The target was enterobactin synthase component D from the Telluria group.

Target sequence: MPATIQRSVQKRKAEFFFGRLAAALAIKEYGHAAVEVTIGAMREPVFPPALAGTITHTGTVAAAVVLPAYCCQGLGIDIEQPIAPNSIDSVEQMVLGPSERILLAGLAQLPYPTALALVFSAKESFYKAVARAAGRIFDFSALRLETIDLSAQRLRFVTQEALCADWPIGSRCEIGFSLLASGEVLTAFSW

Starting nanobody, numbered sequentially along the chain: QVQLQESGGGLVQPGGSLRLSCAASGDFDKVSAMGWYRQSPGKQRELVATILPFGDEHHVYSVKGRFTISRENAKNAWYLQMNSLKPEDTGVYYCHALQRGGKSSWGQGTQVTVSS

Co-folded model of the target and the binder:
Amino acid sequence: MPATIQRSVQKRKAEFFFGRLAAALAIKEYGHAAVEVTIGAMREPVFPPALAGTITHTGTVAAAVVLPAYCCQGLGIDIEQPIAPNSIDSVEQMVLGPSERILLAGLAQLPYPTALALVFSAKESFYKAVARAAGRIFDFSALRLETIDLSAQRLRFVTQEALCADWPIGSRCEIGFSLLASGEVLTAFSW
Amino acid sequence: QVQLQESGGGLVQPGGSLRLSCAASGDFDKVSAMGWYRQSPGKQRELVATILPFGDEHHVYSVKGRFTISRENAKNAWYLQMNSLKPEDTGVYYCHALQRGGKSSWGQGTQVTVSS
């Protein structure tokens, strides 16, 4: 039992670069028969019932995470490149509210395109983890960034609307992140 | 790449309605979010409404005051229904797609004019 979990965690790290192929290999490592990961009704990947998993990719990097289904009610990951310079203004408007703009403007430790990508990615990871439970779409304004802790690699958010019984207005969550050596930001959230 | 084409703009009296359409072609699978922006004379382009691509329906929508943004997955299209239009709603309306990697794609724009 513990050895199986340890192998799957290590295998998960190795599979961040190969989307669906990595997910298939991780499933095989957990001792499941070869199983195709398909596309569900919400455009999410569909994993075997005993597993929870998700896929994310850029044009050059792919990642997947697979966990036992009993570990979480929802799981989301997301990987993004720093926001392109000519897209900064539009992405700011789409993703950030006024207080979040002030918070990011004061964050000297990260280049702004990276900081913006980080918040965008975190909100995407939350959406992926919660959308099925919410049973409806919601946009970036449903979350408000409260704090960024670079040393702990955590972002804290507060919900701005009721999404479902488990996520009433004013709920807090922490979303983990990593800044990859190749320049991308990776975010992960489970609940 | 995603290519975007707007339609549905025009002249309308105050209190009237318009429905803007945006048709997307190309690499639509790379789109992370969709929306509408507006630019009034002498002002910066501003966000009007956003909709995320995920959902379990062929048609999903979000209400933003007098405006409703909606999406039709089968057609790779999204729409802006504008009701109770006011003169201050006059401007050029652009559809927008945010792609993975943080890159924006824009349509050419469609003029909306609200005047008596």
């Amino acid at each position: 039992m513990p050895a199986t979990i340890q192998r799957s965690v290590q295998k998960r790290k190795a599979e961040f670069f190969f989307g669906r192929l990595a997910a298939a290999l991780a499933i095989k490592e957990y001792g499941h028969a070869a199983v195709e990961v398909t596309i569900g009704a919400m455009r999410e990947p569909v994993f075997p019932p005993a597993l929870a998993g998700t896929i994310t990719h850029t044009g050059t990097v792919a990642a997947a995470v697979v966990l036992p289904a009993y570990c979480c009610q929802g799981l989301g990951i997301d990987i993004e490149q720093p926001i392109a310079p000519n897209s900064i203004d539009s992405v700011e408007q789409m993703v950030l509210g006024p207080s979040e703009r002030i918070l990011l403007a004061g964050l000297a430790q990260l280049p702004y395109p990276t900081a913006l990508a980080l918040v965008f990615s975190a909100k995407e990871s939350f959406y992926k983890a919660v959308a099925r439970a919410a049973g409806r779409i919601f946009d970036f304004s449903a979350l408000r960034l409260e704090t960024i802790d670079l040393s702990a690699q955590r972002l804290r958010f507060v919900t701005q609307e009721a999404l479902c019984a488990d996520w009433p207005i004013g709920s807090r969550c922490e979303i983990g992140f990593s800044l990859l050596a190749s320049g991308e930001v990776l975010t992960a959230f489970s609940w | 790449q995603v290519q975007l084409q707007e339609s549905g703009g025009g002249l309308v009296q105050p209190g009237g309605s318009l429905r803007l359409s945006c048709a997307a072609s190309g690499d639509f699978d790379k789109v992370s979010a969709m929306g509408w922006y507006r630019q009034s004379p002498g002002k910066q382009r501003e966000l009007v409404a956003t909709i995320l691509p995920f959902g379990d329906e062929h048609h999903v929508y979000s209400v933003k005051g007098r405006f409703t943004i909606s999406r039709e997955n089968a057609k790779n299209a999204w729409y802006l229904q504008m009701n109770s239009l006011k003169p201050e709603d006059t401007g050029v309306y652009y559809c927008h797609a945010l792609q993975r990697g943080g890159k924006s794609s824009w349509g050419q724009g469609t003029q909306v004019t609200v005047s008596s």

All structures and effects were computed, with outcomes judged by interface scores rather than by experiment.

## Trial 1

S32H and T50D were expected to reduce affinity sharply from the starting design, which remained the running best. Binder Ser32 (CDR1) had rested on target Phe120, and Thr50 (CDR2) on target Met94 and Phe140. No reliable pose emerged, perhaps because Asp50 put a charge against nonpolar side chains.

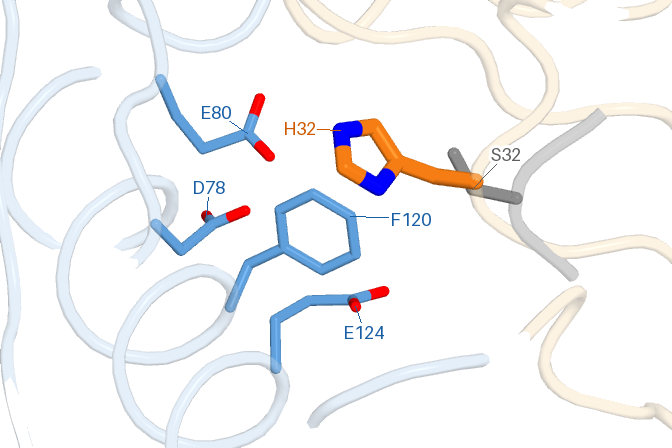
S32H near target Asp78, Glu80, Phe120 and Glu124, with the old side chain gray, the new one orange and target residues blue. The close-ups each come from a single predicted structure, whose polar contacts are dashed; the text follows the consensus of the predictions, so the two can differ.

## Trial 2

With S32G and F54W, the design was far inferior by the score. Binder Phe54 (CDR2) had packed against target Tyr127 and hydrogen-bonded to it through the backbone. The variant could not be placed confidently; tryptophan's bulk or glycine's flexibility may have been responsible.

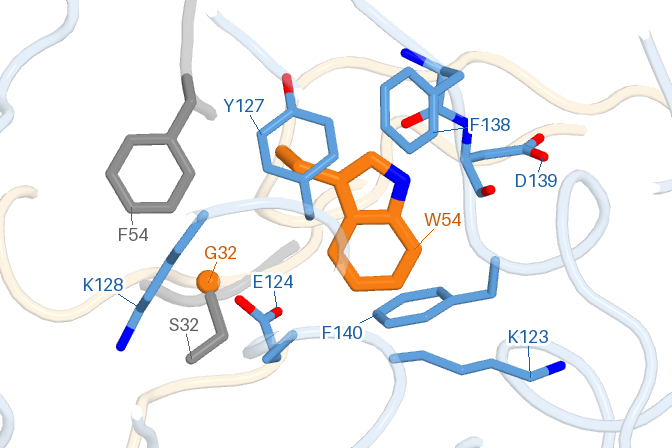
F54W and S32G, laid onto the earlier pose, near target Glu124, Tyr127 and Phe140.

## Trial 3

T50S, R100I and G101A were expected to hurt. In CDR3, binder Arg100 had hydrogen-bonded to target His57, and the Gly101 backbone to target Glu80. The new pose was uncertain, but isoleucine could not supply arginine's side-chain bonds, and serine offered less surface to target Met94 and Phe140.

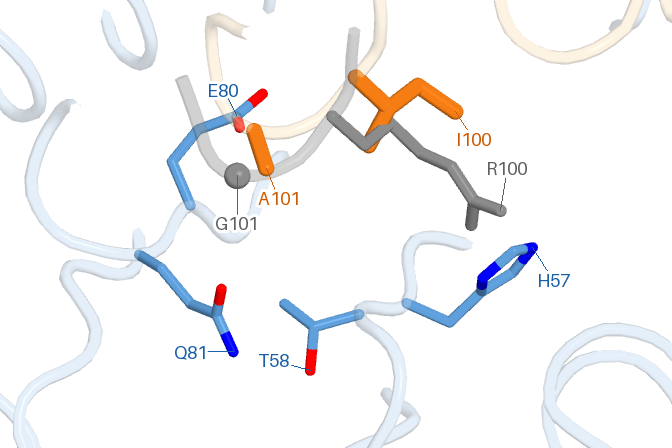
R100I and G101A near target His57 and Glu80.

## Trial 4

L52M and F54L gave what was expected to be a stronger binder, and it became the running best. In CDR2, Met52 kept leucine's contacts with target Tyr127, Asp139 and Phe140, while Leu54 lost phenylalanine's steady hold on Tyr127. Flexible methionine may have fitted the aromatic rings better, but the contacts did not explain the gain.

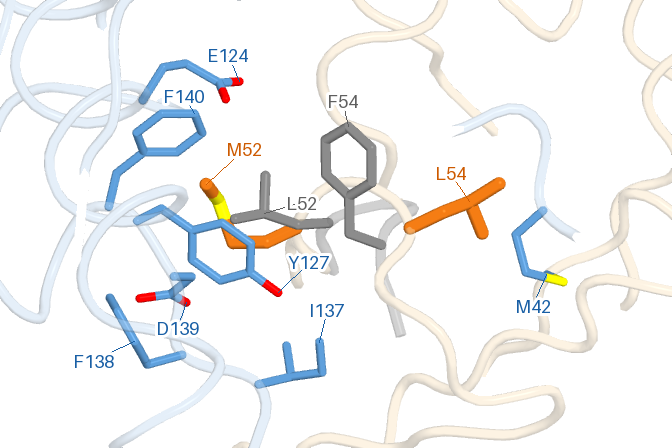
L52M and F54L near target Tyr127, Asp139 and Phe140.

## Trial 5

The CDR3 edits L98A and S104T were expected to enhance affinity and were carried forward. Ala98 gave up target Val91 but still touched Met94 and Phe120. Thr104 kept serine's hydrogen bonds to target Ser87 and added packing there, plausibly through its methyl group. Binder His96 replaced residue 104 as a hydrogen-bond partner of target Ser90, while binder Gly102 lost its bond to Ser87.

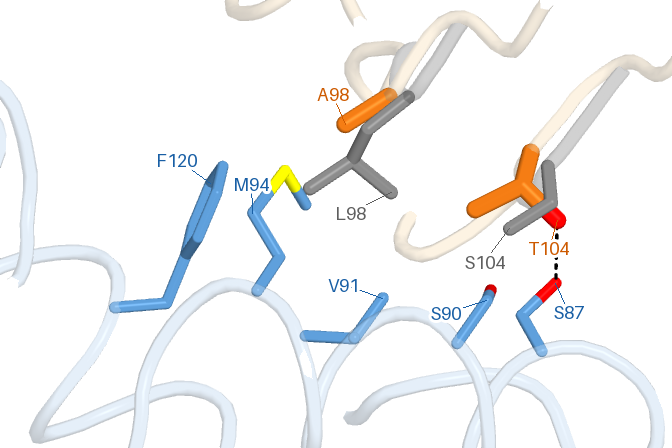
S104T and L98A near target Ser87, Ser90, Val91, Met94 and Phe120.

## Trial 6

A33M, P53M and Q99N made the design much less likely to bind, by the model. Binder Ala33 (CDR1) had sat against target Phe140, the Pro53 backbone (CDR2) had bonded to target Tyr127, and Gln99 (CDR3) had grazed target Glu80. With no dependable pose, crowding at 33 or a loosened CDR2 could only be suspected.

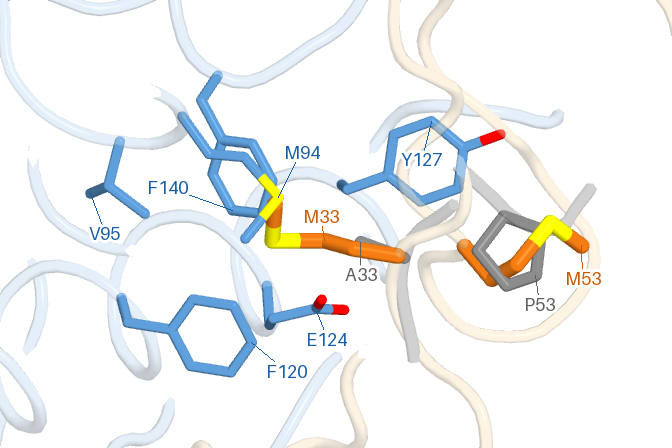
A33M and P53M, laid onto the earlier pose, near target Met94, Tyr127 and Phe140.

## Trial 7

The variant with S32K and L54P was superior by the score and became the running best. Binder Ser32 had only brushed target Phe120 and Glu124. Lys32 packed on both and formed salt bridges with target Asp78 and Glu80, and the binder's Gly101 and Gly102 backbones gained bonds to Glu80. Pro54 lost the packing on target Tyr127 and Ile137 that Leu54 had by then acquired. A long, positive side chain reaching an acidic cluster seemed the likelier source of the gain.

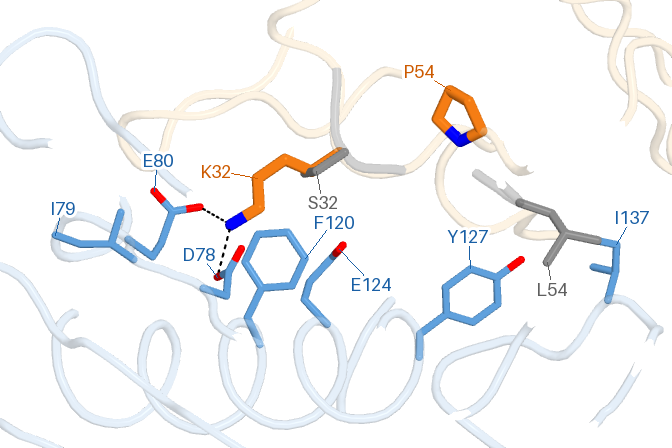
S32K and L54P near target Asp78, Glu80, Phe120 and Tyr127.

## Trial 8

K32I and P53I were expected to hurt badly. Binder Pro53 had only skimmed target Tyr127, whereas Lys32 had paired with target Asp78 and Glu80. The pose became unreliable, plausibly because short, uncharged isoleucine could not replace those salt bridges.

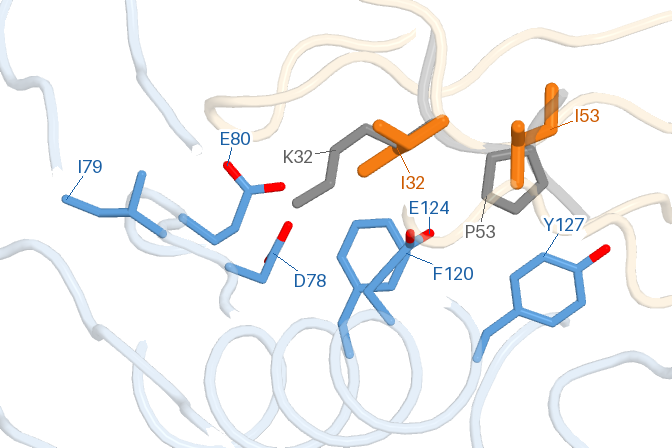
K32I and P53I, laid onto the earlier pose, near target Asp78, Glu80 and Tyr127.

## Trial 9

D29Q and I51Y yielded a design expected to be a weaker binder. In CDR1, neutral Gln29 traded aspartate's salt bridge with target Arg43 for a faint contact. Tyr51 (CDR2) still packed on target Ile137, but neighboring Thr50 left target Met94 and Phe140. New hydrogen bonds from binder Lys32 and Lys64 to target Ile79 and Ser141, respectively, apparently did not compensate.

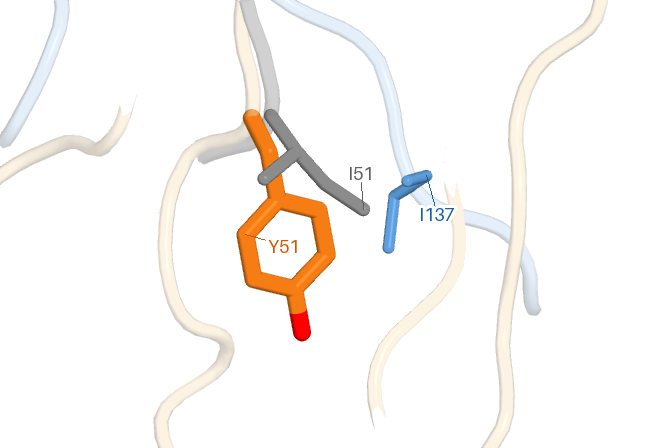
I51Y beside target Ile137.

## Trial 10

G101T and K103Y, both in CDR3, left the score about level, so the running best stood. Binder residues 101 and 102 lost their backbone bonds to target Glu80. Tyr103 packed on target Ala84, where lysine had merely grazed Ser87, and binder Arg100 gained a backbone bond with target Gln81. These changes may have canceled out.

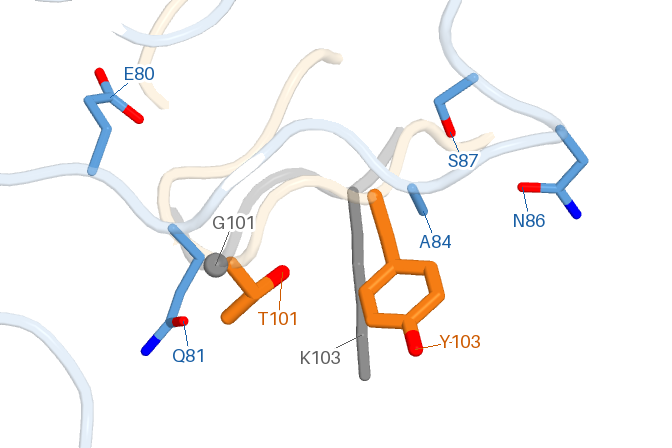
G101T and K103Y near target Glu80, Gln81, Ala84 and Ser87.

## Trial 11

Little change in affinity was expected from H58M and K103R, and neither was kept. Binder residue 58 (CDR2) lost a faint contact with target Met42, Arg103 stayed as peripheral as lysine had been, and binder Arg100 stopped packing on target His57. Both edited sites seemed to contribute little.

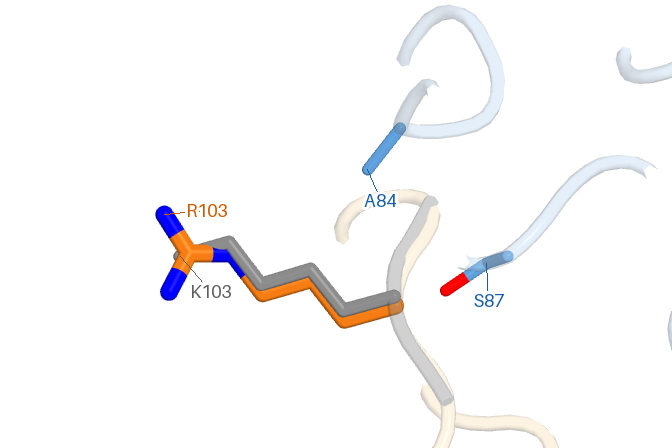
K103R near target Ala84 and Ser87.

## Trial 12

A33V and E57R were expected to reduce affinity greatly. Binder Ala33 had nestled against target Met94 and Phe140, while Glu57 (CDR2) had scarcely reached target Met42. No trustworthy pose was found. As with methionine earlier, position 33 may have lacked room, though the charge reversal at 57 could also have mattered.

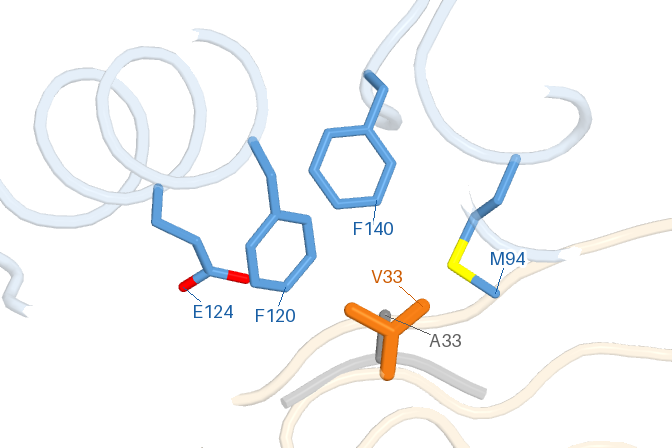
A33V near target Met94, Phe120 and Phe140.

## Trial 13

With K30S, P54L and H59E, the design was more likely to bind, by the model, and became the running best. Ser30 (CDR1) removed a positive charge lying near target Lys11. Leu54 packed on target Tyr127 and Lys128, where proline had made no lasting contact. Binder residue 59 (CDR2) had no steady partner before or after. Less repulsion and restored packing could each have helped.

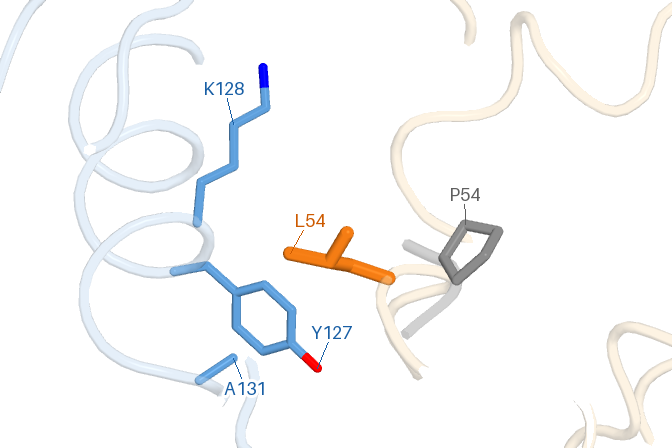
P54L near target Tyr127, Lys128 and Ala131.

## Trial 14

K32R and G101L were expected to produce a much weaker binder. Binder Lys32 and the Gly101 backbone had both engaged target Glu80, and the variant had no credible pose. Arginine kept the charge, so its broader tip or leucine's bulk may have crowded this shared site.

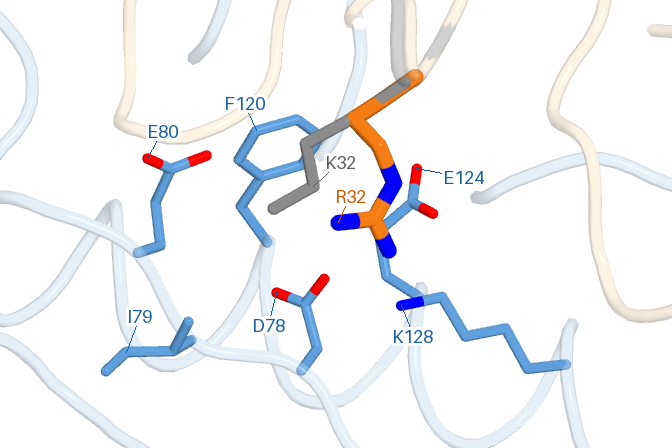
K32R, laid onto the earlier pose, near target Asp78, Glu80 and Glu124.

## Trial 15

The combination of K32N, D56M and G102F was far inferior by the score, with no reliable pose. Asparagine could not reproduce binder Lys32's salt bridges, while Asp56 (CDR2) had only brushed target Met42. The binder's Gly102 backbone had bonded to target Glu80 and Ala84, a close approach that phenylalanine may have blocked.

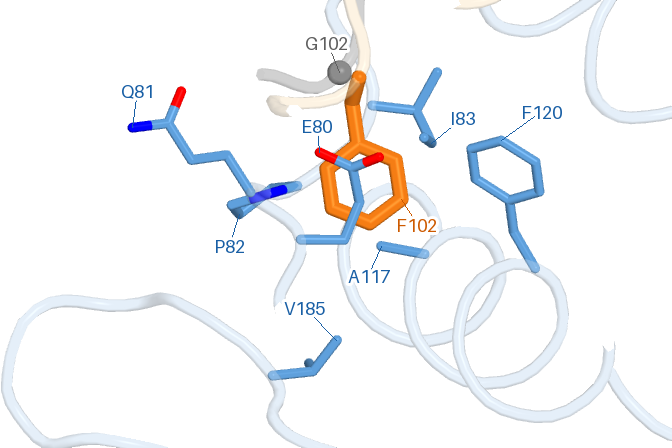
G102F, laid onto the earlier pose, near target Glu80, Pro82 and Ile83.

## Trial 16

M52F and G102F were expected to hurt severely, and the pose was again unresolved. Binder Met52 had packed on target Tyr127 and Phe140, where a rigid ring might fit poorly. This repeat with Lys32 intact cast more suspicion on Phe102 without isolating it.

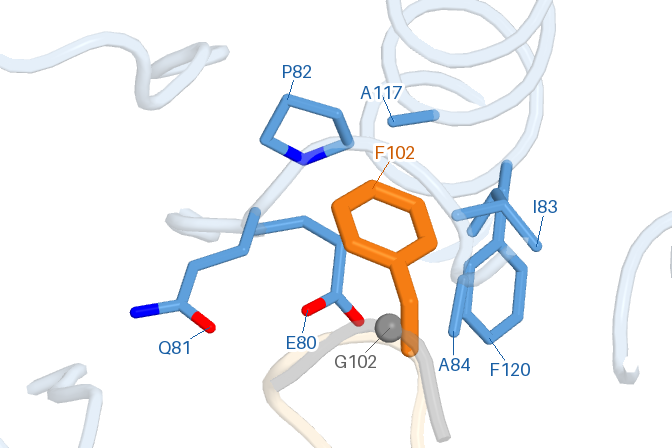
G102F, laid onto the earlier pose, near target Glu80, Ile83 and Ala84.

## Final design

The overall best came from trial 13 and differed from the start by K30S, S32K, L52M, F54L, H59E, L98A and S104T. It was far superior to the start by the score, with a confidently predicted interface.

Final sequence: QVQLQESGGGLVQPGGSLRLSCAASGDFDSVKAMGWYRQSPGKQRELVATIMPLGDEHEVYSVKGRFTISRENAKNAWYLQMNSLKPEDTGVYYCHAAQRGGKTSWGQGTQVTVSS

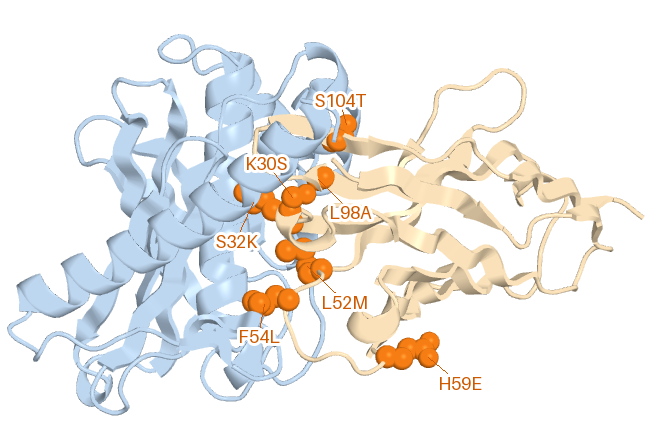
The final complex, with the target pale blue, the binder pale orange and side chains that differ from the start as orange spheres.

## What the predictions favored

Because edits always came in groups, preferences at single positions remained inferences. The predictions favored charge pairing: binder Lys32 with target Asp78 and Glu80, binder Asp29 with target Arg43, and binder Lys64 with target Asp139, with no positive charge at binder position 30.

Target Met94, Tyr127, Ile137 and Phe140 suited small or aliphatic partners, namely binder Ala33, Thr50, Ile51, Met52, Leu54 and Val60. In CDR3, Arg100 bonded to target His57, glycines at 101 and 102 brought the backbone to target Glu80, and His96 and Thr104 bonded to target Ser90 and Ser87, respectively. The unedited framework residues Tyr37, Arg45, Leu47 and Trp106 held target Ser90 and Gln93.

The predictions argued against replacing binder Lys32, Thr50 or Pro53, and against adding bulk at 33 or 102, while positions 58 and 103 appeared tolerant.